# A minibinder against a PemK/MazF family toxin

The target was a bacterial PemK/MazF family toxin from a type II toxin-antitoxin system.

Target sequence: MAVKANPQPGDVILVEFPFSDVEGSKQRPAVVVSASSYPDCENEVIVLMITSQIQRAVCETDCQLWDWREAGLTTPSAVRCRPATIRMERVKSILGRLSEPDWQAVRECLRRAFGI

Starting binder sequence: QSEEEKLMKEIKEELKKYPDEDLTSRNNFLNVFFDFVKKKGISLEKYDFAMPVGKKVYEAIKKQAQ

Co-folded model of the target and the binder:
């Protein structure tokens, strides 16, 4: 029996898209970066997409994860600062959450990407 | 601790291939470290052993760059 829970900031989730990506996958991991109350208005979350193509994550706004296994991912992964607004019904599961050090690093990458 | 020291030496030897300023970058360091782990065939079960070693090496590099 699955426990229903709203995704929280720092959670790693699996997001379903209606079309396959280049790799043929309809489902991709992402980290929630919106505040806990953000879904109250429109039932959406803001996420950053996660990629296993870590060799391409070389920008200062990319964030490779130390603790990807603890976060529920199966291979070394990076958070790319490519924000997307995702409707809650496209959230298929919560895989885990970033370790505190990785979460802090993602927040720094967001700050740099938005110039704040 | 002998396995830890051996792994640390191997990681440090691999790092000699890269400029110091690259290794203070989180993303560049992790690219090198995860590629090394993959090439050495370290299983997912043994990955938890390798992670503290990698973190210790990274922190030492960051400290020396100050």
């Amino acid at each position: 029996m699955a426990v229903k829970a709203n995704p929280q900031p720092g959670d790693v989730i699996l997001v379903e898209f209606p079309f396959s990506d280049v790799e043929g996958s309809k489902q991709r991991p992402a980290v929630v970066v919106s505040a806990s109350s953000y879904p109250d208005c429109e039932n959406e979350v803001i996420v950053l997409m996660i990629t296993s193509q870590i060799q391409r994550a070389v920008c200062e706004t990319d964030c490779q994860l130390w603790d990807w296994r603890e976060a529920g991912l199966t291979t070394p992964s990076a958070v790319r600062c490519r924000p997307a607004t995702i409707r809650m019904e496209r959230v298929k599961s919560i895989l885990g959450r970033l370790s505190e050090p990785d979460w802090q690093a993602v927040r720094e990458c967001l700050r740099r990407a938005f110039g704040i | 601790q002998s396995e830890e020291e051996k792994l640390m030496k191997e990681i440090k030897e691999e790092l000699k291939k890269y400029p110091d300023e690259d290794l203070t970058s989180r993303n560049n360091f992790l690219n090198v470290f995860f590629d090394f782990v993959k090439k050495k065939g370290i299983s997912l079960e043994k990955y938890d052993f390798a992670m503290p070693v990698g973190k210790k090496v990274y922190e030492a590099i960051k400290k020396q760059a100050q």

All structures, and every judgment of whether a swap strengthened, weakened or preserved binding, were computed rather than measured.

## Around target Trp66

The first step was Met51Ala in binder helix 3, where the methionine had rested against target Trp66. Introducing it increased predicted affinity, and the variant became the working design. The alanine only grazed Trp66, while binder Tyr47 gained a hydrogen bond to that residue's backbone. Binder Arg26 lost its contact with target Cys63, and the backbone of binder Asn27 lost a hydrogen bond to target Gln64. The smaller side chain may have let helix 3 settle more favorably against the target loop.

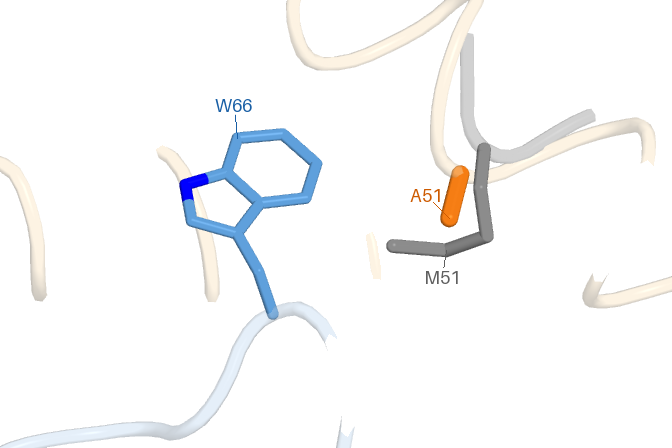
Met51Ala beside target Trp66, with the old side chain in gray, the new one in orange and the target in blue. Only one of the repeated predictions is pictured each time, with dashes for its possible hydrogen bonds; the discussion ignores those that don't recur across predictions.

Next came Phe29Ala in binder helix 2, removing a ring that also lay against target Trp66. The predicted affinity class was severely compromised, and Phe29 stayed. The variant could not be placed reliably on the target, which suggests that packing between these aromatic side chains helped anchor the binder.

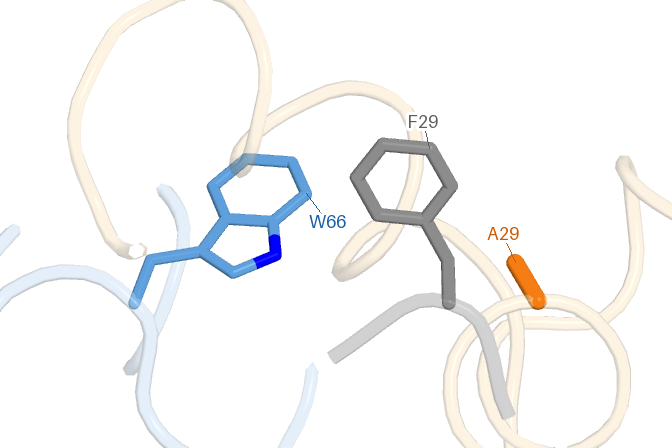
Phe29Ala shown with target Trp66.

## The target loop from Cys59 to Asp67 and its flanks

Step three combined Arg26Ala, Asn27Gln, Leu44Ile and Tyr58Lys. In binder helix 2, Arg26 had formed a salt bridge with target Asp102, touched Ala105 and hydrogen-bonded to the Gln64 backbone, while binder Asn27 had bonded to the backbone of target Cys59, Asp62 and Gln64. In helix 3, Leu44 had met target Trp68 and Arg69, and Tyr58 had met target Trp66. These swaps were predicted to make the binder bind far worse and were dropped. No dependable pose emerged. Disrupted backbone bonds are a plausible cause, though no swap was isolated.

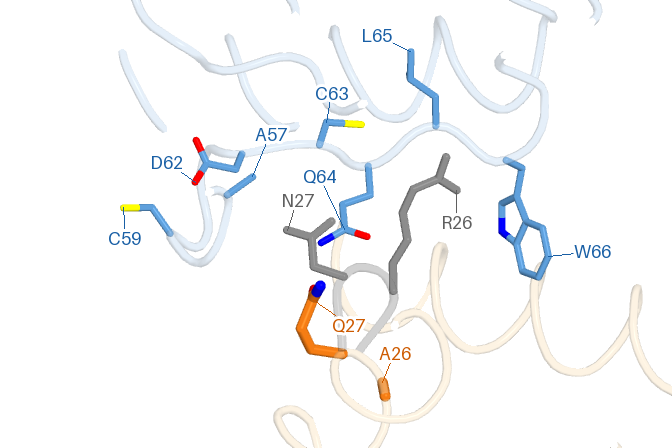
Asn27Gln and Arg26Ala, with the variant laid onto the earlier design's pose near target Cys59, Asp62 and Gln64.

Step four made Asn27Ser, Phe34Ile and Tyr47Leu. The asparagine had held the loop backbone, the phenylalanine in helix 2 had sat among target Ile54, Trp68 and Pro76, and the tyrosine had hydrogen-bonded to target Trp68 and the Trp66 backbone. Introducing the set sharply decreased predicted affinity, so it was discarded. There was no trustworthy placement to inspect, but serine has less reach than asparagine and leucine lacks tyrosine's hydroxyl, so polar contacts may have suffered on both helices.

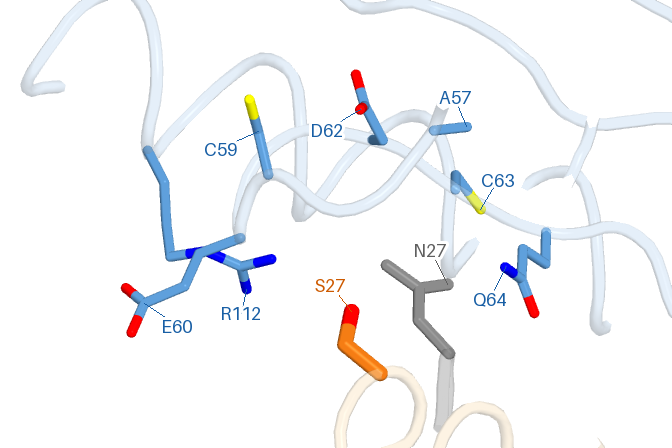
Asn27Ser with target residues including Cys59, Asp62 and Gln64.

Step five, Phe33Leu, replaced another helix 2 ring that leaned on target Trp66. Its computed affinity was heavily compromised, and Phe33 was retained. Again the binding position was uncertain. Because leucine is also hydrophobic, the site probably needed the size or flat face of the ring.

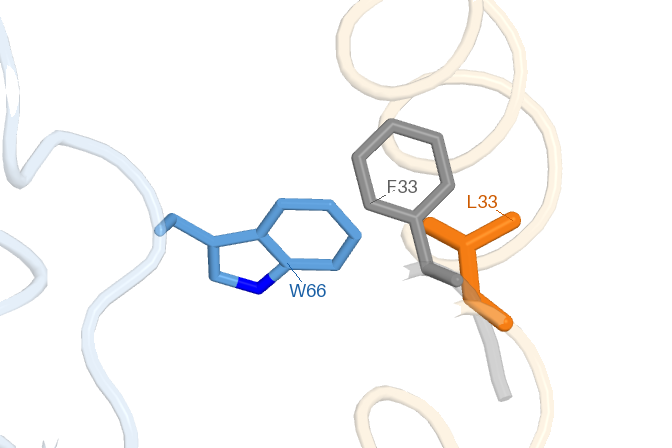
Phe33Leu next to target Trp66.

In step six, Phe34Leu came with Glu45Phe and Tyr47Gln. The phenylalanine had covered target Ile54, Trp68 and Pro76, the glutamate in helix 3 had brushed target Arg69, and the tyrosine had engaged target Trp66 and Trp68. The resulting binder was expected to bind much worse and was set aside. Binder Leu34 reached only target Pro76, and neither Phe45 nor Gln47 held a lasting contact. Binder Asn31 moved its hydrogen bond from target Gln64 to the Ile54 backbone, and binder Leu44 came off target Trp68. Uncovering that tryptophan likely contributed to the loss.

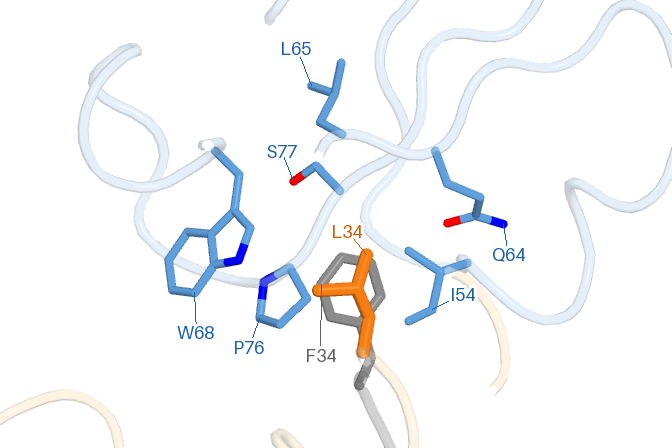
Phe34Leu among target residues including Ile54, Trp68 and Pro76.

Step seven tested Asn27Leu alone, removing the amide that bonded to the backbone of target Cys59, Asp62 and Gln64. The swap greatly decreased modelled affinity and was not kept. Leucine lay against target Val58 and Gln64, and binder Arg26 regained target Cys63, but the amide's hydrogen bonds were gone. Nonpolar contact apparently could not compensate for leaving the loop's backbone without its partner.

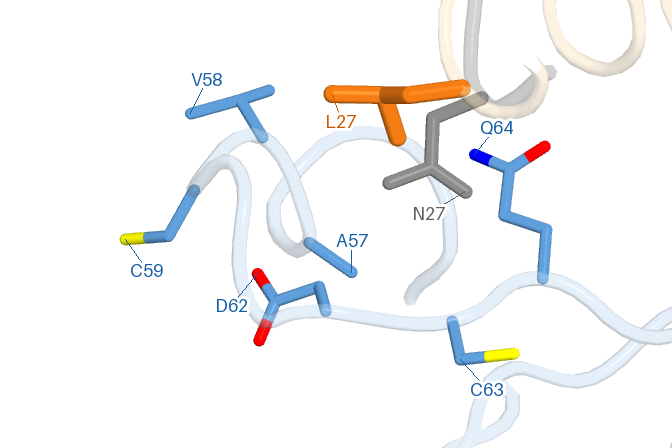
Asn27Leu beside target Val58, Cys59, Asp62 and Gln64.

Step eight brought Arg26Val, Asn27His, Phe29Leu and Asp48Glu. The old residues had, respectively, paired with target Asp102, held the loop backbone, contacted target Trp66 and formed a salt bridge from helix 3 to target Arg69. Predicted affinity was badly compromised, and the working design stood. The binder shifted: its His27 now met target Glu60, Glu108, Cys109 and Arg112, and its Val26 met target Gln104 and Ala105. Binder Leu29 had no stable partner, and Glu48 moved onto target Trp68 and Pro76. The new contacts seem to have been poor substitutes for the original anchors.

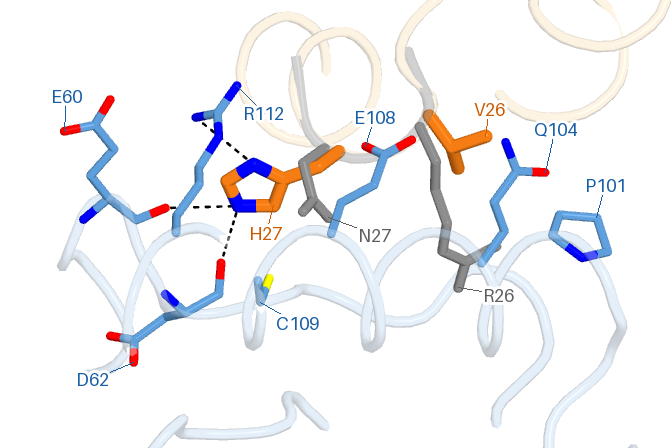
Asn27His and Arg26Val, with the old binder laid onto the new pose near target Glu60, Gln104, Glu108 and Arg112.

Step nine joined Arg26Ser, Phe34Tyr, Tyr47Val and Asp48Val. The charged residues had paired with target Asp102 and Arg69, and the aromatic ones had bordered target Trp68. The combination was predicted to make binding far worse and was rejected. It gave no credible pose. Removing salt bridges at both ends of the interface could explain this, although the aromatic swaps may have shared the blame.

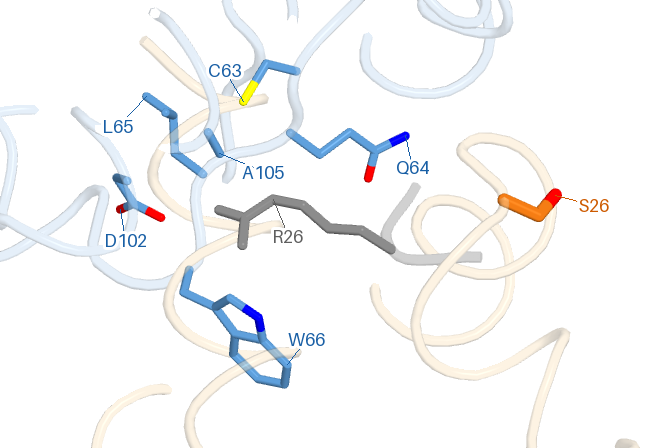
Arg26Ser, with the variant laid onto the earlier design's pose near target Gln64, Asp102 and Ala105.

## Along binder helix 2

Step ten made Leu30Ile, Asn31Leu and Phe34Gln. The leucine had touched target Gln64 and Trp66, the asparagine had hydrogen-bonded to Gln64, and the phenylalanine had rested on target Ile54, Trp68 and Pro76. Introducing these swaps increased predicted affinity, and all three entered the working design.

Binder Ile30 added contact with target Leu65, and Leu31 lay against target Ile54 and Gln64. Binder Gln34 still touched target Ile54 and Pro76 while hydrogen-bonding to Trp68 and the Leu65 backbone, and binder Tyr47 picked up target Arg69. Exchanging the polar and nonpolar roles of positions 31 and 34 may have matched the surface better, but the credit belongs to the set.

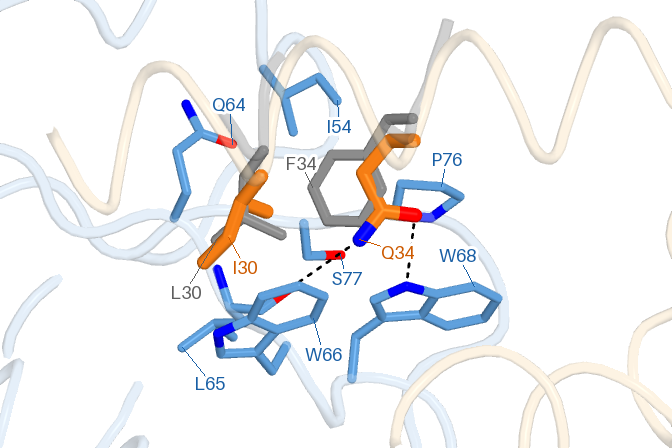
Phe34Gln and Leu30Ile with target Ile54, Gln64, Leu65, Trp66, Trp68 and Pro76.

Step eleven was Arg26Tyr, replacing the arginine that spanned target Asp102, Ala105 and the Gln64 backbone. Its predicted affinity class was strongly compromised, so Arg26 remained. Tyrosine contacted target Trp66 and Ala105 and hydrogen-bonded to Asp102 and the Pro101 backbone. It offered neither the salt bridge nor the bond to Gln64, suggesting that arginine's charge and reach mattered more than the added contacts.

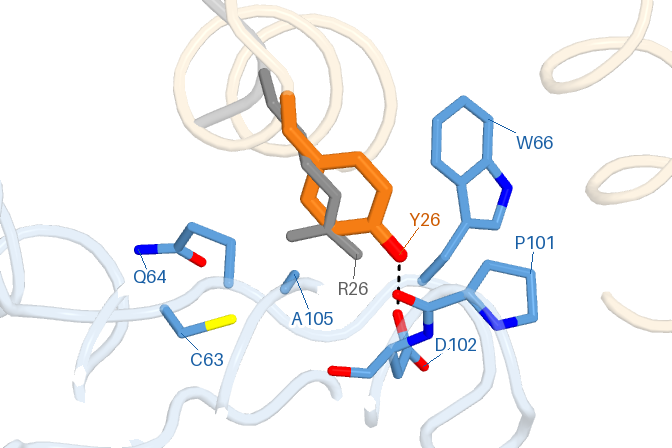
Arg26Tyr near target Gln64, Trp66, Pro101, Asp102 and Ala105.

## Binder helix 3 and target Arg69

Step twelve, Asp48Lys, reversed the charge of a residue that had touched target Arg69 and formed a salt bridge with it. The binder was predicted to bind about as well as before, and the working design kept Asp48. Lysine only skimmed target Arg69 and Glu70, and binder Tyr47 lost its contact with Arg69. This salt bridge probably contributed little, as is common where water competes for charged groups.

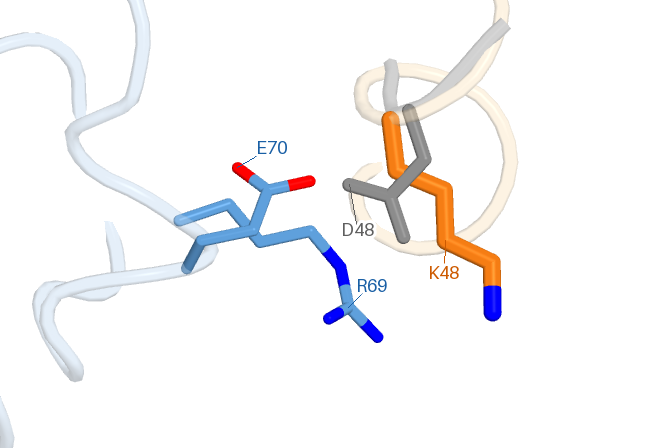
Asp48Lys beside target Arg69 and Glu70.

Step thirteen combined Lys9Ala in helix 1 with Leu44Asp, Lys46Asp and Pro52Asn in helix 3. Only the leucine had consistently touched the target, at Trp68 and Arg69. Introducing the group increased computed affinity, and all four swaps were carried forward. Binder Asp44 hydrogen-bonded through its backbone to target Arg69, the other new residues stayed clear, and binder Asp48 lost its packing against Arg69 while keeping the salt bridge. These contacts do not explain the gain. More negative charge near Arg69, or a steadier helix without proline, might have helped.

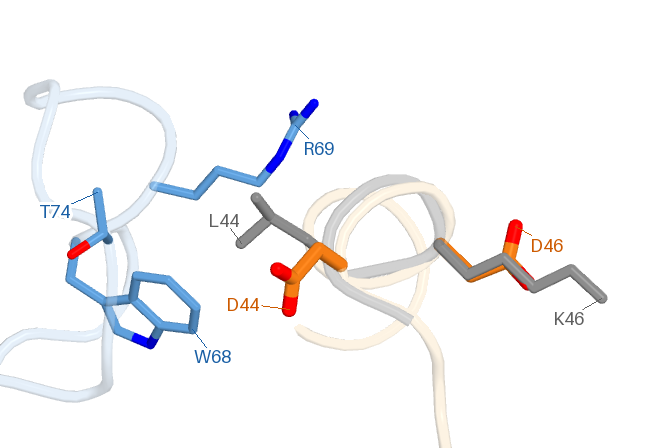
Leu44Asp and Lys46Asp with target Trp68, Arg69 and Thr74.

## Both helices over target Gln64 and Trp66

Step fourteen paired Ile11Leu, at a helix 1 position with no regular target contact, with the reversions Ile30Leu and Leu31Asn. Binder Ile30 had covered target Gln64, Leu65 and Trp66, and Leu31 had met target Ile54 and Gln64. Predicted affinity was compromised, and the swaps were left behind. Binder Leu30 kept the same partners, whereas Asn31 traded its packing for a hydrogen bond to target Gln64. Binder Asn27 also regained a bond to the target Cys59 backbone. Lost nonpolar contact with target Ile54 is a reasonable explanation, though it was not tested alone.

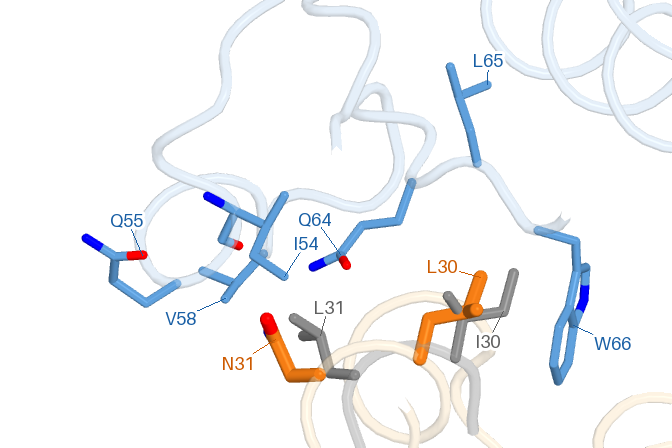
Ile30Leu and Leu31Asn against target Ile54, Gln64, Leu65 and Trp66.

Step fifteen made Arg26Gln, Asp48Asn, Ala51Leu and Tyr58Arg. The arginine and aspartate had paired with target Asp102 and Arg69, the alanine had grazed target Trp66 and Asp67, and the tyrosine had rested on Trp66. The set was expected to make the binder bind far worse and was not adopted. Binder Gln26 kept the bond to the target Gln64 backbone, but neither it nor Asn48 could form a salt bridge. Binder Gln26, Leu51 and Arg58 all touched target Trp66, while Gln34 lost its bond to target Trp68 and Tyr47 its bond to the Trp66 backbone. The missing charge at position 26 and renewed bulk at 51 were both plausible causes.

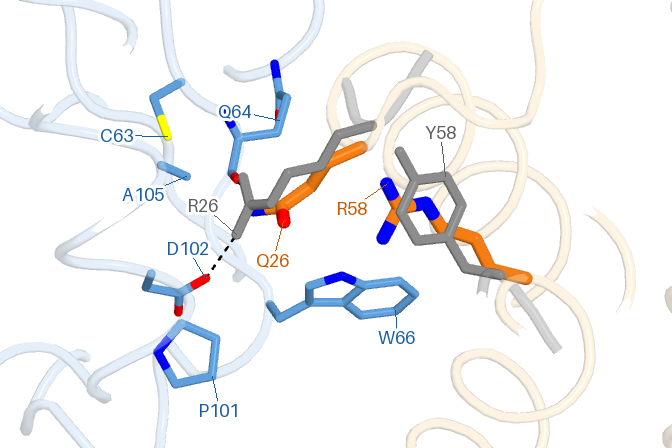
Arg26Gln and Tyr58Arg with target Gln64, Trp66 and Asp102.

Step sixteen comprised Arg26Lys, Leu31Phe, Gln34Met and Asp44Leu. On the target, the arginine had held Asp102 and Gln64, the leucine had touched Ile54 and Gln64, the glutamine had bonded to Trp68, and the aspartate's backbone had bonded to Arg69. Introducing these swaps decreased predicted affinity, and none was kept. Binder Lys26 made only glancing contacts, and Tyr58 came off target Trp66. Binder Phe31 added target Gln55, Met34 added target Trp66 but lost the Trp68 hydrogen bond, and Leu44 reached target Trp68 and Thr74. Broader packing apparently did not repay the lost polar bonds.

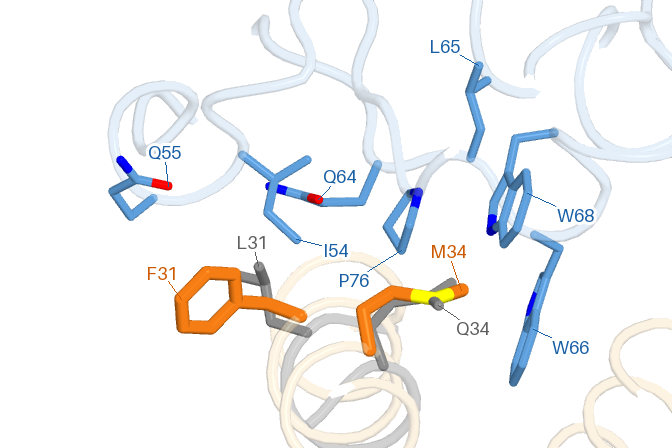
Gln34Met and Leu31Phe among target Ile54, Gln55, Trp66, Trp68 and Pro76.

Step seventeen made Ile30Leu, Leu31Phe and Gly54Arg. The isoleucine had lain along target Gln64 to Trp66, the leucine had met target Ile54 and Gln64, and the glycine in helix 3 had just reached target Trp66. The predicted affinity class was severely compromised, leaving the working design unchanged. No reliable pose was found. Leu30 and Phe31 had each appeared in binders that could be placed, so crowding of target Trp66 by the new arginine is a suspect, though unproven.

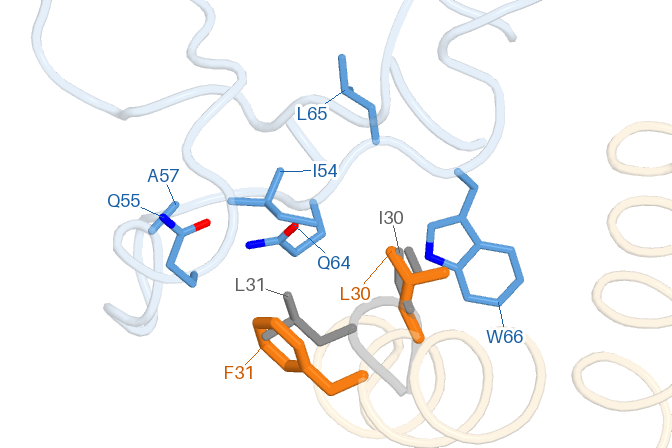
Ile30Leu and Leu31Phe near target Ile54, Gln64, Leu65 and Trp66.

## The whole interface

The best design overall was the working design from step thirteen, carrying Lys9Ala, Leu30Ile, Asn31Leu, Phe34Gln, Leu44Asp, Lys46Asp, Met51Ala and Pro52Asn. It was predicted to bind far better than the starting binder, and its interface was modelled with confidence.

Final binder sequence: QSEEEKLMAEIKEELKKYPDEDLTSRNNFILVFQDFVKKKGISDEDYDFAANVGKKVYEAIKKQAQ

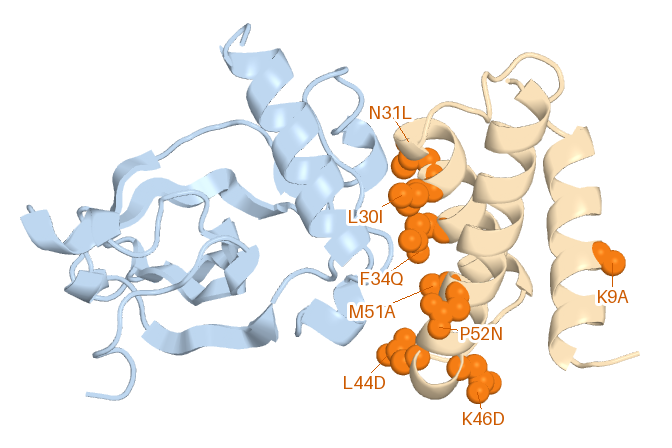
The final complex, with the target in pale blue, the binder in pale orange and side chains that differ from the start as orange spheres.

The predictions favored a binder with specific polar anchors on helix 2: arginine at 26, linking target Asp102 to the Gln64 backbone, and asparagine at 27, bonding to the loop backbone. Around target Trp66 they favored aromatic rings at binder positions 29 and 33 and a small residue at 51. Binder Tyr58 and Lys55 completed that enclosure, with the lysine also pairing with target Asp67, though neither was tested alone.

Toward target Ile54 and Trp68, the preferred binder combination was aliphatic side chains at 30 and 31, glutamine at 34 and tyrosine at 47, all on evidence from grouped swaps. The binder's edge near target Arg69 appeared more forgiving, accepting aspartates at 44 and 46 and either charge at 48.

The predictions argued against shrinking the rings at 29 and 33, adding bulk at 51 or possibly 54, and trading the polar bonds of 26, 27 or 47 for nonpolar contact.